The binder covers a mostly helical face of ribonuclease VapC from a Desantisbacteria bacterium, where a patch of phenylalanine, leucine and isoleucine lies among acidic side chains and lysines. The structures here are computed, and each outcome reflects a prediction about the interface rather than a measured affinity.

Target: MIVLDTSVIIKWFIEEENTPLAVEFQDVHIKGKEKIVVPELLFYEVVNVLATKTTLAQTEAKEAIDFLFGLELETHSLGFEEFILSLKFSYQYKVTVYDAAYLALAKMLGCKFVTADKKFFEKVKELKNVECLGKN

Starting 80-residue minibinder: QSFSDFFSDIFEFLLDILDYLEDFLNDIFEYAYDAVKERAESSDSEEAERRLRRLRRIQNEFRLIFLAARRAIRRAEAAQ

The two are predicted to dock like this:
Amino acid sequence: MIVLDTSVIIKWFIEEENTPLAVEFQDVHIKGKEKIVVPELLFYEVVNVLATKTTLAQTEAKEAIDFLFGLELETHSLGFEEFILSLKFSYQYKVTVYDAAYLALAKMLGCKFVTADKKFFEKVKELKNVECLGKN
Amino acid sequence: QSFSDFFSDIFEFLLDILDYLEDFLNDIFEYAYDAVKERAESSDSEEAERRLRRLRRIQNEFRLIFLAARRAIRRAEAAQ
């Protein structure tokens, strides 16, 4: 299993740097070779980006959201322990709790986390389970 | 050969066919994306973005079809 954040998943809907690499996660998920895992927060973030940061019409954004839900990603509601771990990472690495929530989920599940946010990655790269999309 | 082994072989063959078809379609869409991007270097980039979004929508519909087909085969395999 692997945790992806919004910076990776948004590339499925907006052509950006490393979109082909981000799309590969869809292929392995569909084939059942890798389980994509996300916190519920992911959906709020993606929907907000589509609504406020793109030029998509509402019908186009709805189609993207329909596809995202149709993939049936493994979705987790974070509890007290995940929030406390998120708070710890936020203080330790000087990142938002929103970014730290993905780290906390990956840590609790004992799996890899992939981000496409280079600035965020540079802050947390000492963690052995964190990867940056497109980076060696 | 057991009856269970025979059905297991059939389900694996169907899954292999789906993997091949999915990979083939992904290659076709990748070729189409590259062609649109190449034309954007010599034409209106807003039109190119609309074309890329349309191609992505079509590809996404196929992706959901493949996911559903794979899950249906897995359910049938588990039910025997």

The binder's first helix runs past target Asp27 and Lys31, while its second crosses target Ile30, Phe67 and Leu71. All changes are in the binder. Each design is built from and compared with the reference, meaning the best design so far.

The first design combines Glu22→Val and Leu64→Asn, and is predicted to bind worse. Val22 keeps contact with target Lys31 and removes a negative charge near target Asp27. Leu64, however, lies against target Phe67, Gly70 and Leu71, whereas polar Asn reaches only Phe67. Lost hydrophobic packing is a plausible cost.

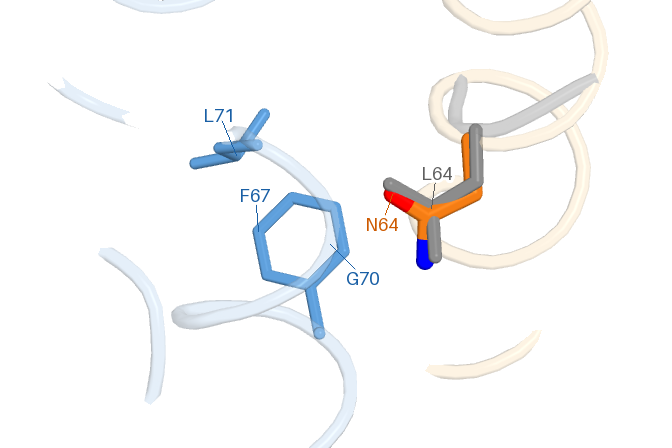
Leu64→Asn beside target Phe67, Gly70 and Leu71, with the old side chain gray, the new one orange and target residues blue. These views use one predicted model apiece and draw its polar contacts as dashes; the text counts only contacts that most of the models share.

With Tyr33→Phe and Ser43→Gly, predicted binding is about the same. Neither original residue holds a steady target contact. Phe33 only grazes target Glu15 and Gly43 stays clear in the loop, while binder Arg63 loses its packing with target Phe67.

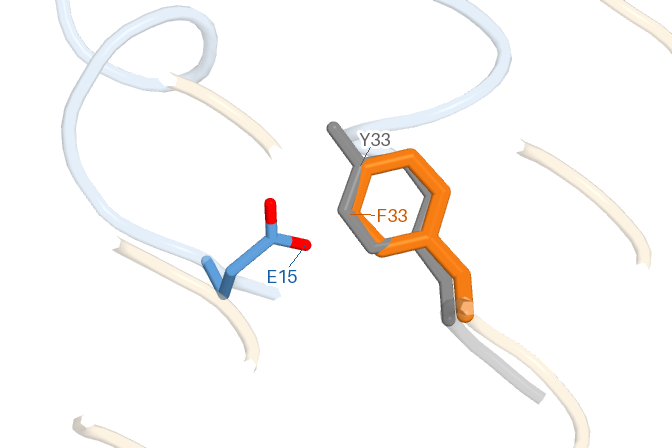
Tyr33→Phe near target Glu15.

Tyr20→Lys is also predicted to bind much like the reference. Neither side chain engages the target from this spot on the first helix.

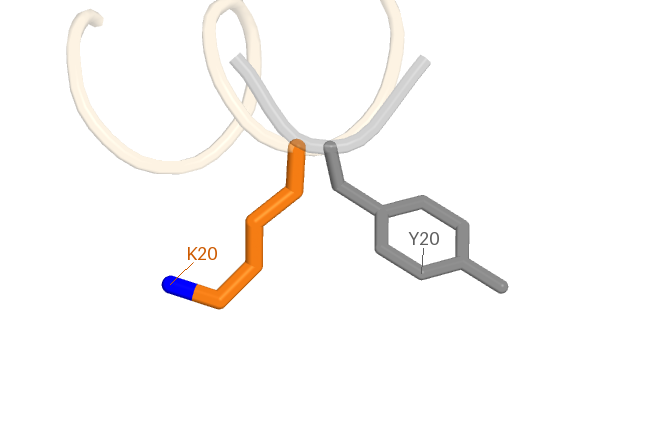
Tyr20→Lys, with no target residue close enough to show.

Asp19→Ser makes little difference to predicted binding. Asp rests against target Lys31 and the shorter Ser hardly reaches it, so this contact seems dispensable.

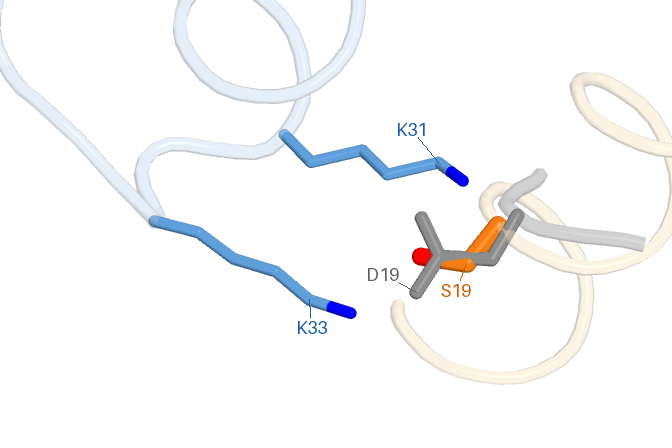
Asp19→Ser beside target Lys31 and Lys33.

Pairing Glu22→Lys with Arg71→Phe gives a design predicted to bind far worse. It cannot be placed confidently on the target, so its contacts are unknown. Phe cannot replace Arg71's salt bridge to target Glu72, and Lys22 might repel target Lys31, but either change could be responsible.

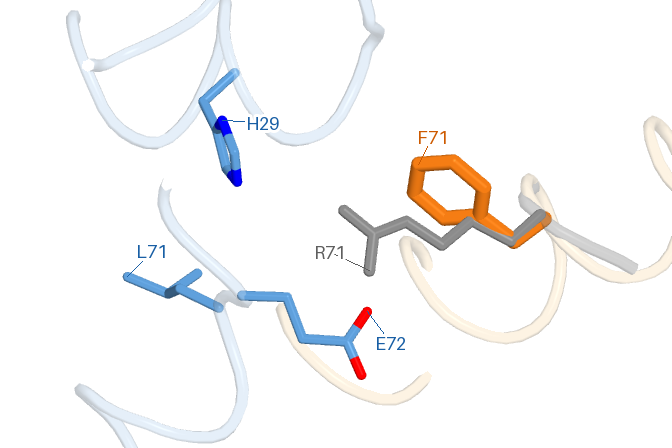
Arg71→Phe laid onto the earlier pose, near target His29, Leu71 and Glu72.

After Arg53→Asn, the binder is predicted to bind about as well as before. It gives up packing against target Leu56 and a salt bridge to target Glu60. Exposed ion pairs often contribute little because water competes for both partners, which may apply here.

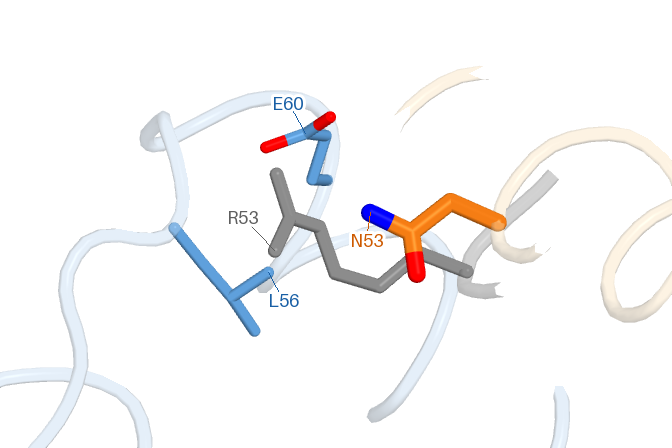
Arg53→Asn near target Leu56 and Glu60.

The design with Arg57→Met and Arg63→Lys is predicted to bind better. Met57 still lies against target Glu63, without the salt bridge. Lys63 no longer packs against target Gln26 but keeps the hydrogen bond to it, the salt bridge to target Asp27 and contact with target Ile30 and Phe67. These contacts do not explain the gain, and both changes enter the reference together.

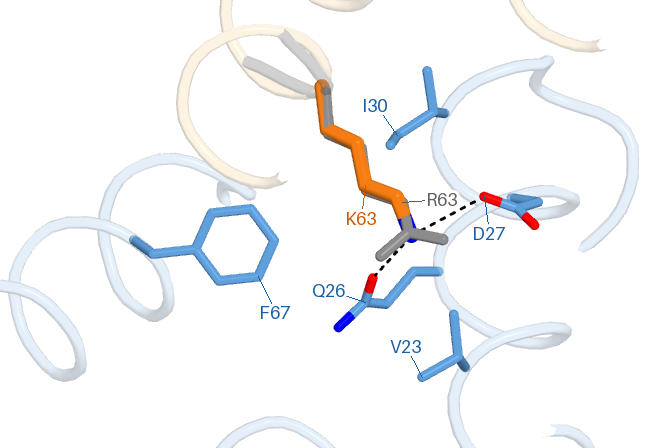
Arg63→Lys among target Gln26, Asp27, Ile30 and Phe67.

With Glu22→Val alone, the binder is predicted to bind better. Val stays against target Lys31 and probably relieves repulsion from target Asp27. Binder Asn26 gains a hydrogen bond to that aspartate and binder Arg70 another to the target Lys31 backbone, although Lys63 leaves target Phe67. Val22 is carried forward, and its benefit points to Asn64 as the likely problem in the first design.

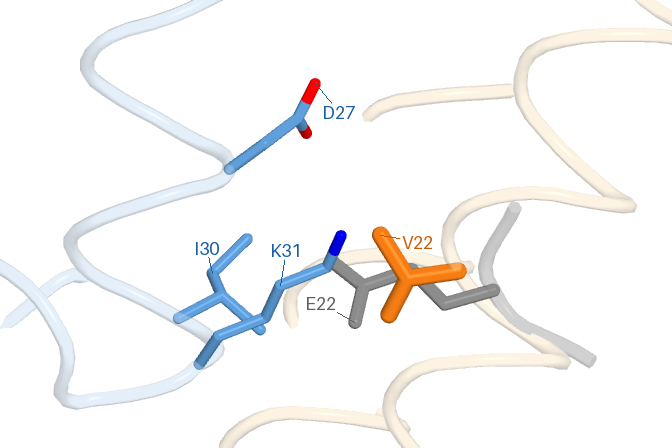
Glu22→Val beside target Asp27, Ile30 and Lys31.

Arg51→Leu plus Lys63→Arg is predicted to bind worse. Position 51 has no steady target contact either way, while Arg63 keeps the polar interactions and adds packing against target Gln26 and Phe67. More contact is therefore no guarantee. Lys may suit this site better, though an effect of Leu51 cannot be excluded.

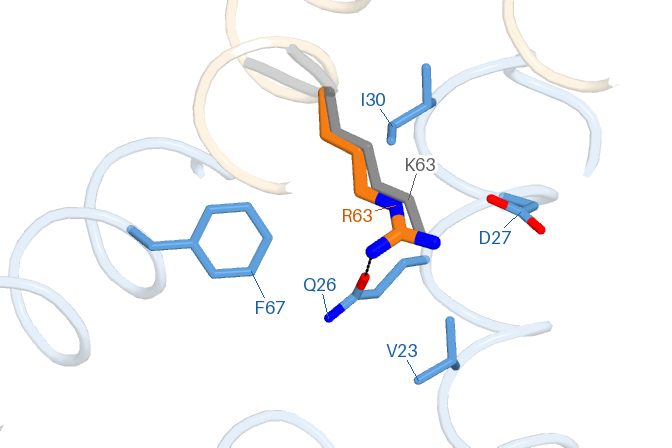
Lys63→Arg among target Gln26, Asp27, Ile30 and Phe67.

For Leu64→Glu with Arg71→Lys, the prediction is worse binding. Glu64 retains target Phe67 but loses target Gly70 and Leu71. Lys71 keeps the salt bridge to target Glu72, without arginine's packing there or its hydrogen bond to the target Leu71 backbone. Binder Lys37 gains a salt bridge to target Glu15. Putting a charge on the hydrophobic patch is a likely cost, though both changes may contribute.

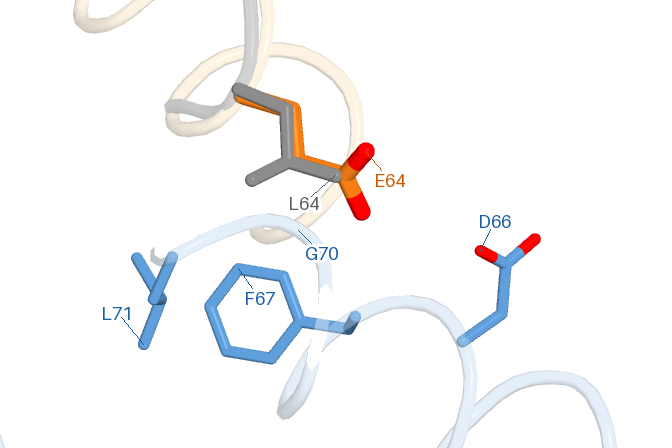
Leu64→Glu beside target Asp66, Phe67, Gly70 and Leu71.

Asp23→Arg is predicted to bind worse. Asp forms a salt bridge with target Lys31, which Arg merely brushes. The charge reversal presumably replaces attraction with repulsion.

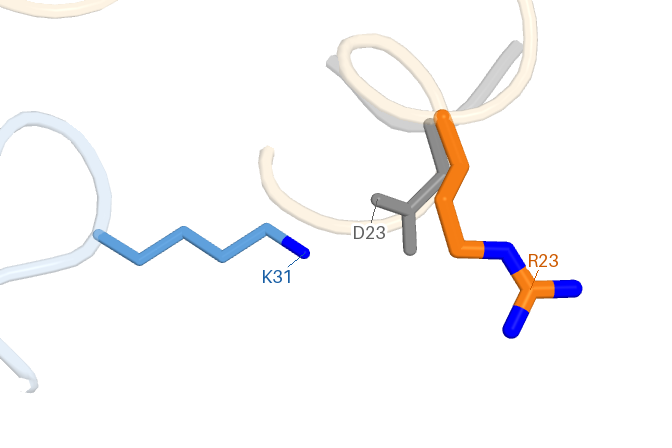
Asp23→Arg near target Lys31.

Leu64→Phe yields a design predicted to bind worse. The ring touches target Phe67 and Gly70 but loses Leu71, while binder Arg71 gains a hydrogen bond to the target Gly70 backbone. Since Asn, Glu and Phe all miss target Leu71, leucine's branched shape seems to matter along with its hydrophobicity.

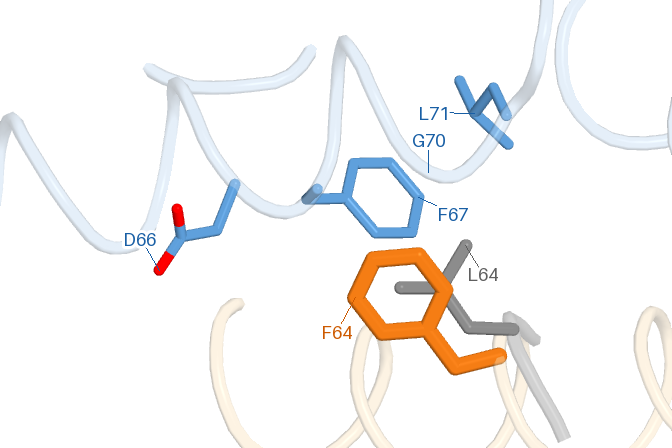
Leu64→Phe beside target Asp66, Phe67, Gly70 and Leu71.

Together, Leu52→Met and Arg56→Lys leave predicted binding roughly level. Position 52 makes no steady contact in either model. Arg56's salt bridge to target Glu15 gives way to a glancing contact with target Trp12, and binder Arg53 leaves target Leu56. New contacts may compensate: binder Asp19 pairs with target Lys33, and binder Arg70 meets target Gly32.

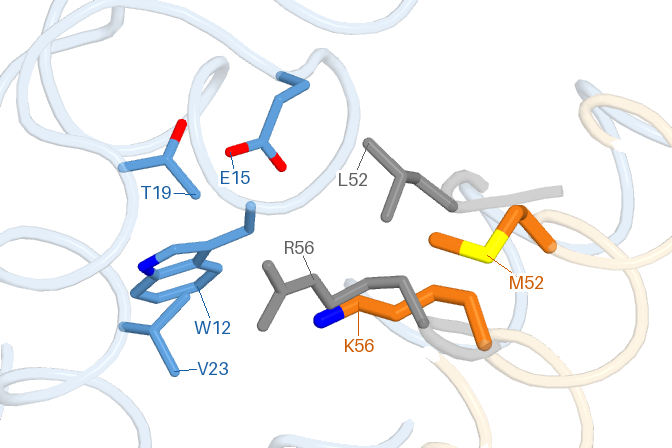
Arg56→Lys and Leu52→Met near target Trp12, Glu15, Thr19 and Val23.

The design carrying Tyr33→Met and Glu49→Gln is predicted to bind better. Position 33 remains without a steady partner, and Gln49 just reaches target Glu15, so the contacts explain little. Removing a negative charge near that glutamate may help, but neither change is tested alone. Both join the reference.

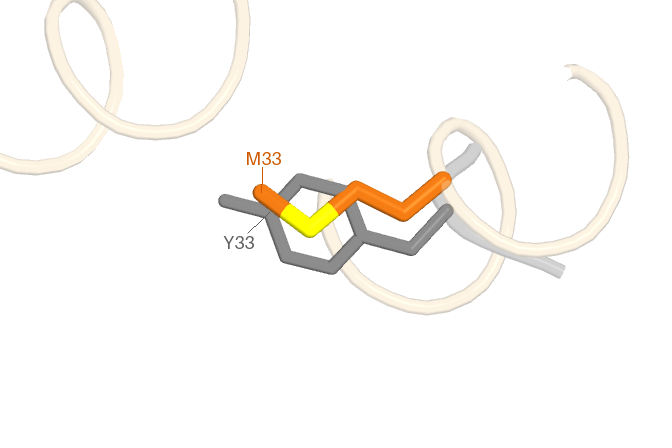
Tyr33→Met, with no target residue close enough to show.

Arg71→His is predicted to bind about equally well. A hydrogen bond to target Glu72 replaces arginine's salt bridge and packing there, and the bond to the target Leu71 backbone goes. A polar partner for Glu72 may be enough.

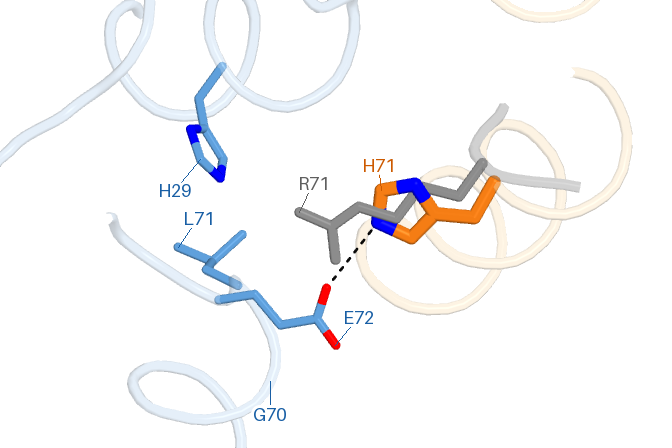
Arg71→His near target His29, Gly70, Leu71 and Glu72.

Lys37→Arg leaves predicted binding essentially unchanged. Arg forms a salt bridge to target Glu15 where Lys has no steady contact, again suggesting that some ion pairs add little.

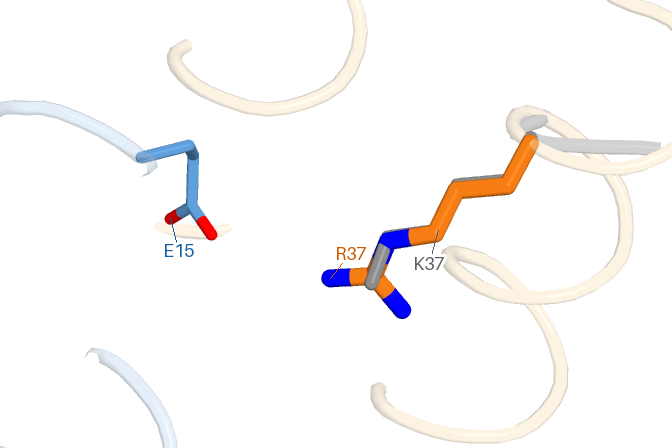
Lys37→Arg near target Glu15.

With Lys63→Asp, the design is predicted to bind worse. The hydrogen bond to target Gln26 and salt bridge to target Asp27 disappear, leaving like charges close together, which is probably unfavorable. Asp63 still touches target Ile30, but binder Leu67 no longer does.

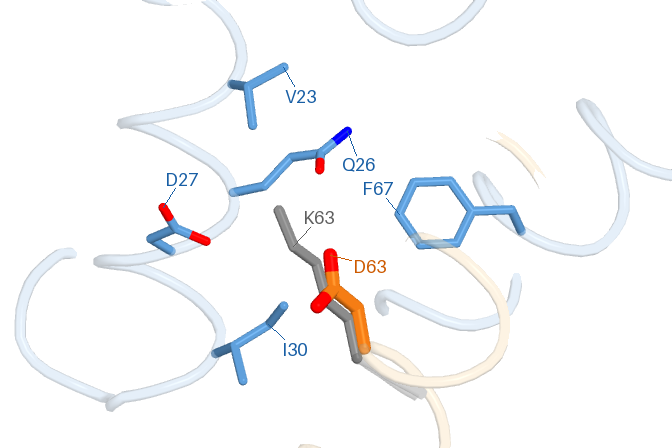
Lys63→Asp among target Gln26, Asp27, Ile30 and Phe67.

Gln49→Arg combined with Lys63→Glu is predicted to bind far worse. Arg49 loses the faint contact with target Glu15. Glu63 keeps only target Ile30, and binder Asp23 now sits near the like charge of target Asp27. The Asp63 result makes the acid at 63 the main suspect, although Arg49 may share the cost.

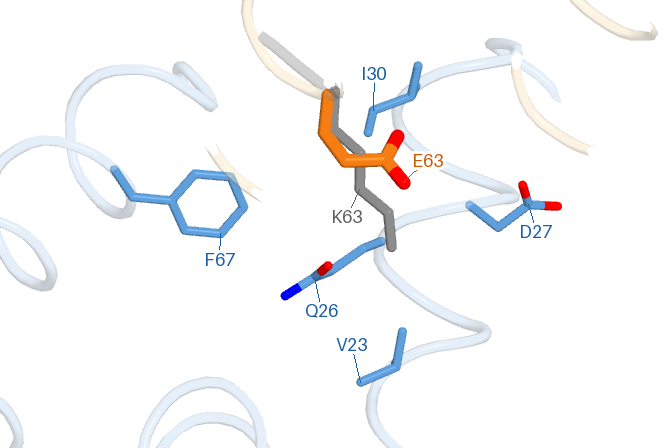
Lys63→Glu among target Gln26, Asp27, Ile30 and Phe67.

Arg54→Lys with Ile58→Gln is predicted to bind on a par with the reference. Lys54 drops the salt bridge to target Glu63, apparently at little cost, and position 58 has no steady target contact before or after.

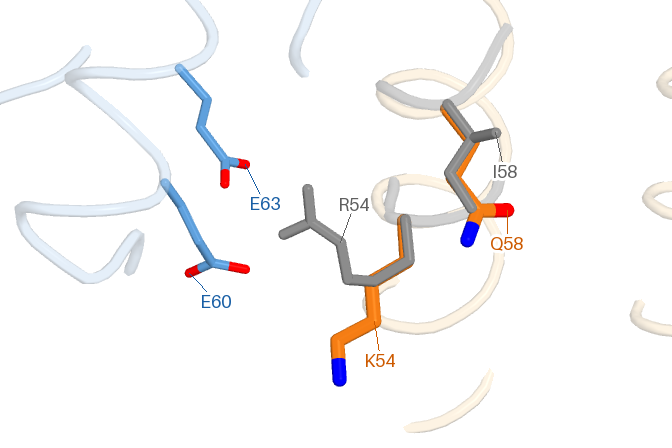
Arg54→Lys and Ile58→Gln near target Glu60 and Glu63.

The best design overall carries Glu22→Val, Tyr33→Met, Glu49→Gln, Arg57→Met and Arg63→Lys, and is predicted to bind far better than the start, with a confidently modelled interface.

Final sequence: QSFSDFFSDIFEFLLDILDYLVDFLNDIFEYAMDAVKERAESSDSEEAQRRLRRLRMIQNEFKLIFLAARRAIRRAEAAQ

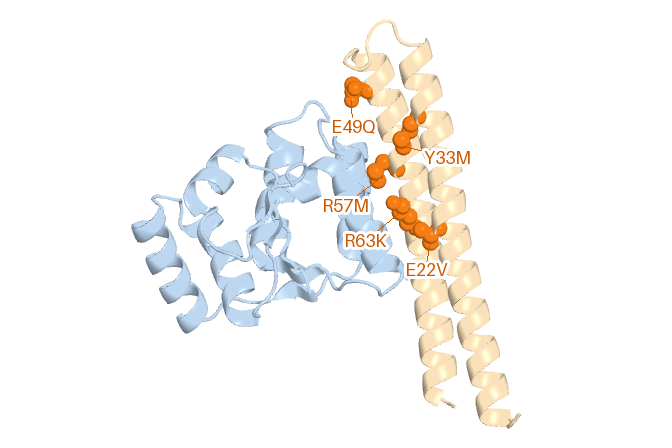
The final complex, with the target pale blue, the binder pale orange and side chains that differ from the start as orange spheres.

Against this target, the predictions favor a fitted hydrophobic center with matching charges beside it. Binder Leu64 covers target Phe67, Gly70 and Leu71. Binder position 63 wants a positive side chain, probably Lys, for target Gln26 and Asp27. On the first helix, Asp23 suits target Lys31, and neutral Val22 is preferred to Glu near target Asp27. Binder position 71 accepts Arg or His as a polar partner for target Glu72. Binder Asn26, Asn60, Leu67 and Arg70 also line the interface, but their preferences are untested.

Met33, Gln49 and Met57 are worth keeping, with the caveat that each arrives as half of a pair, while the salt bridges to target Glu15, Glu60 and Glu63 look optional. In the binder, the predictions argue against an acid at 22 or 63, a positive charge at 23, a polar or bulky aromatic residue at 64, and the combination of Lys22 with Phe71.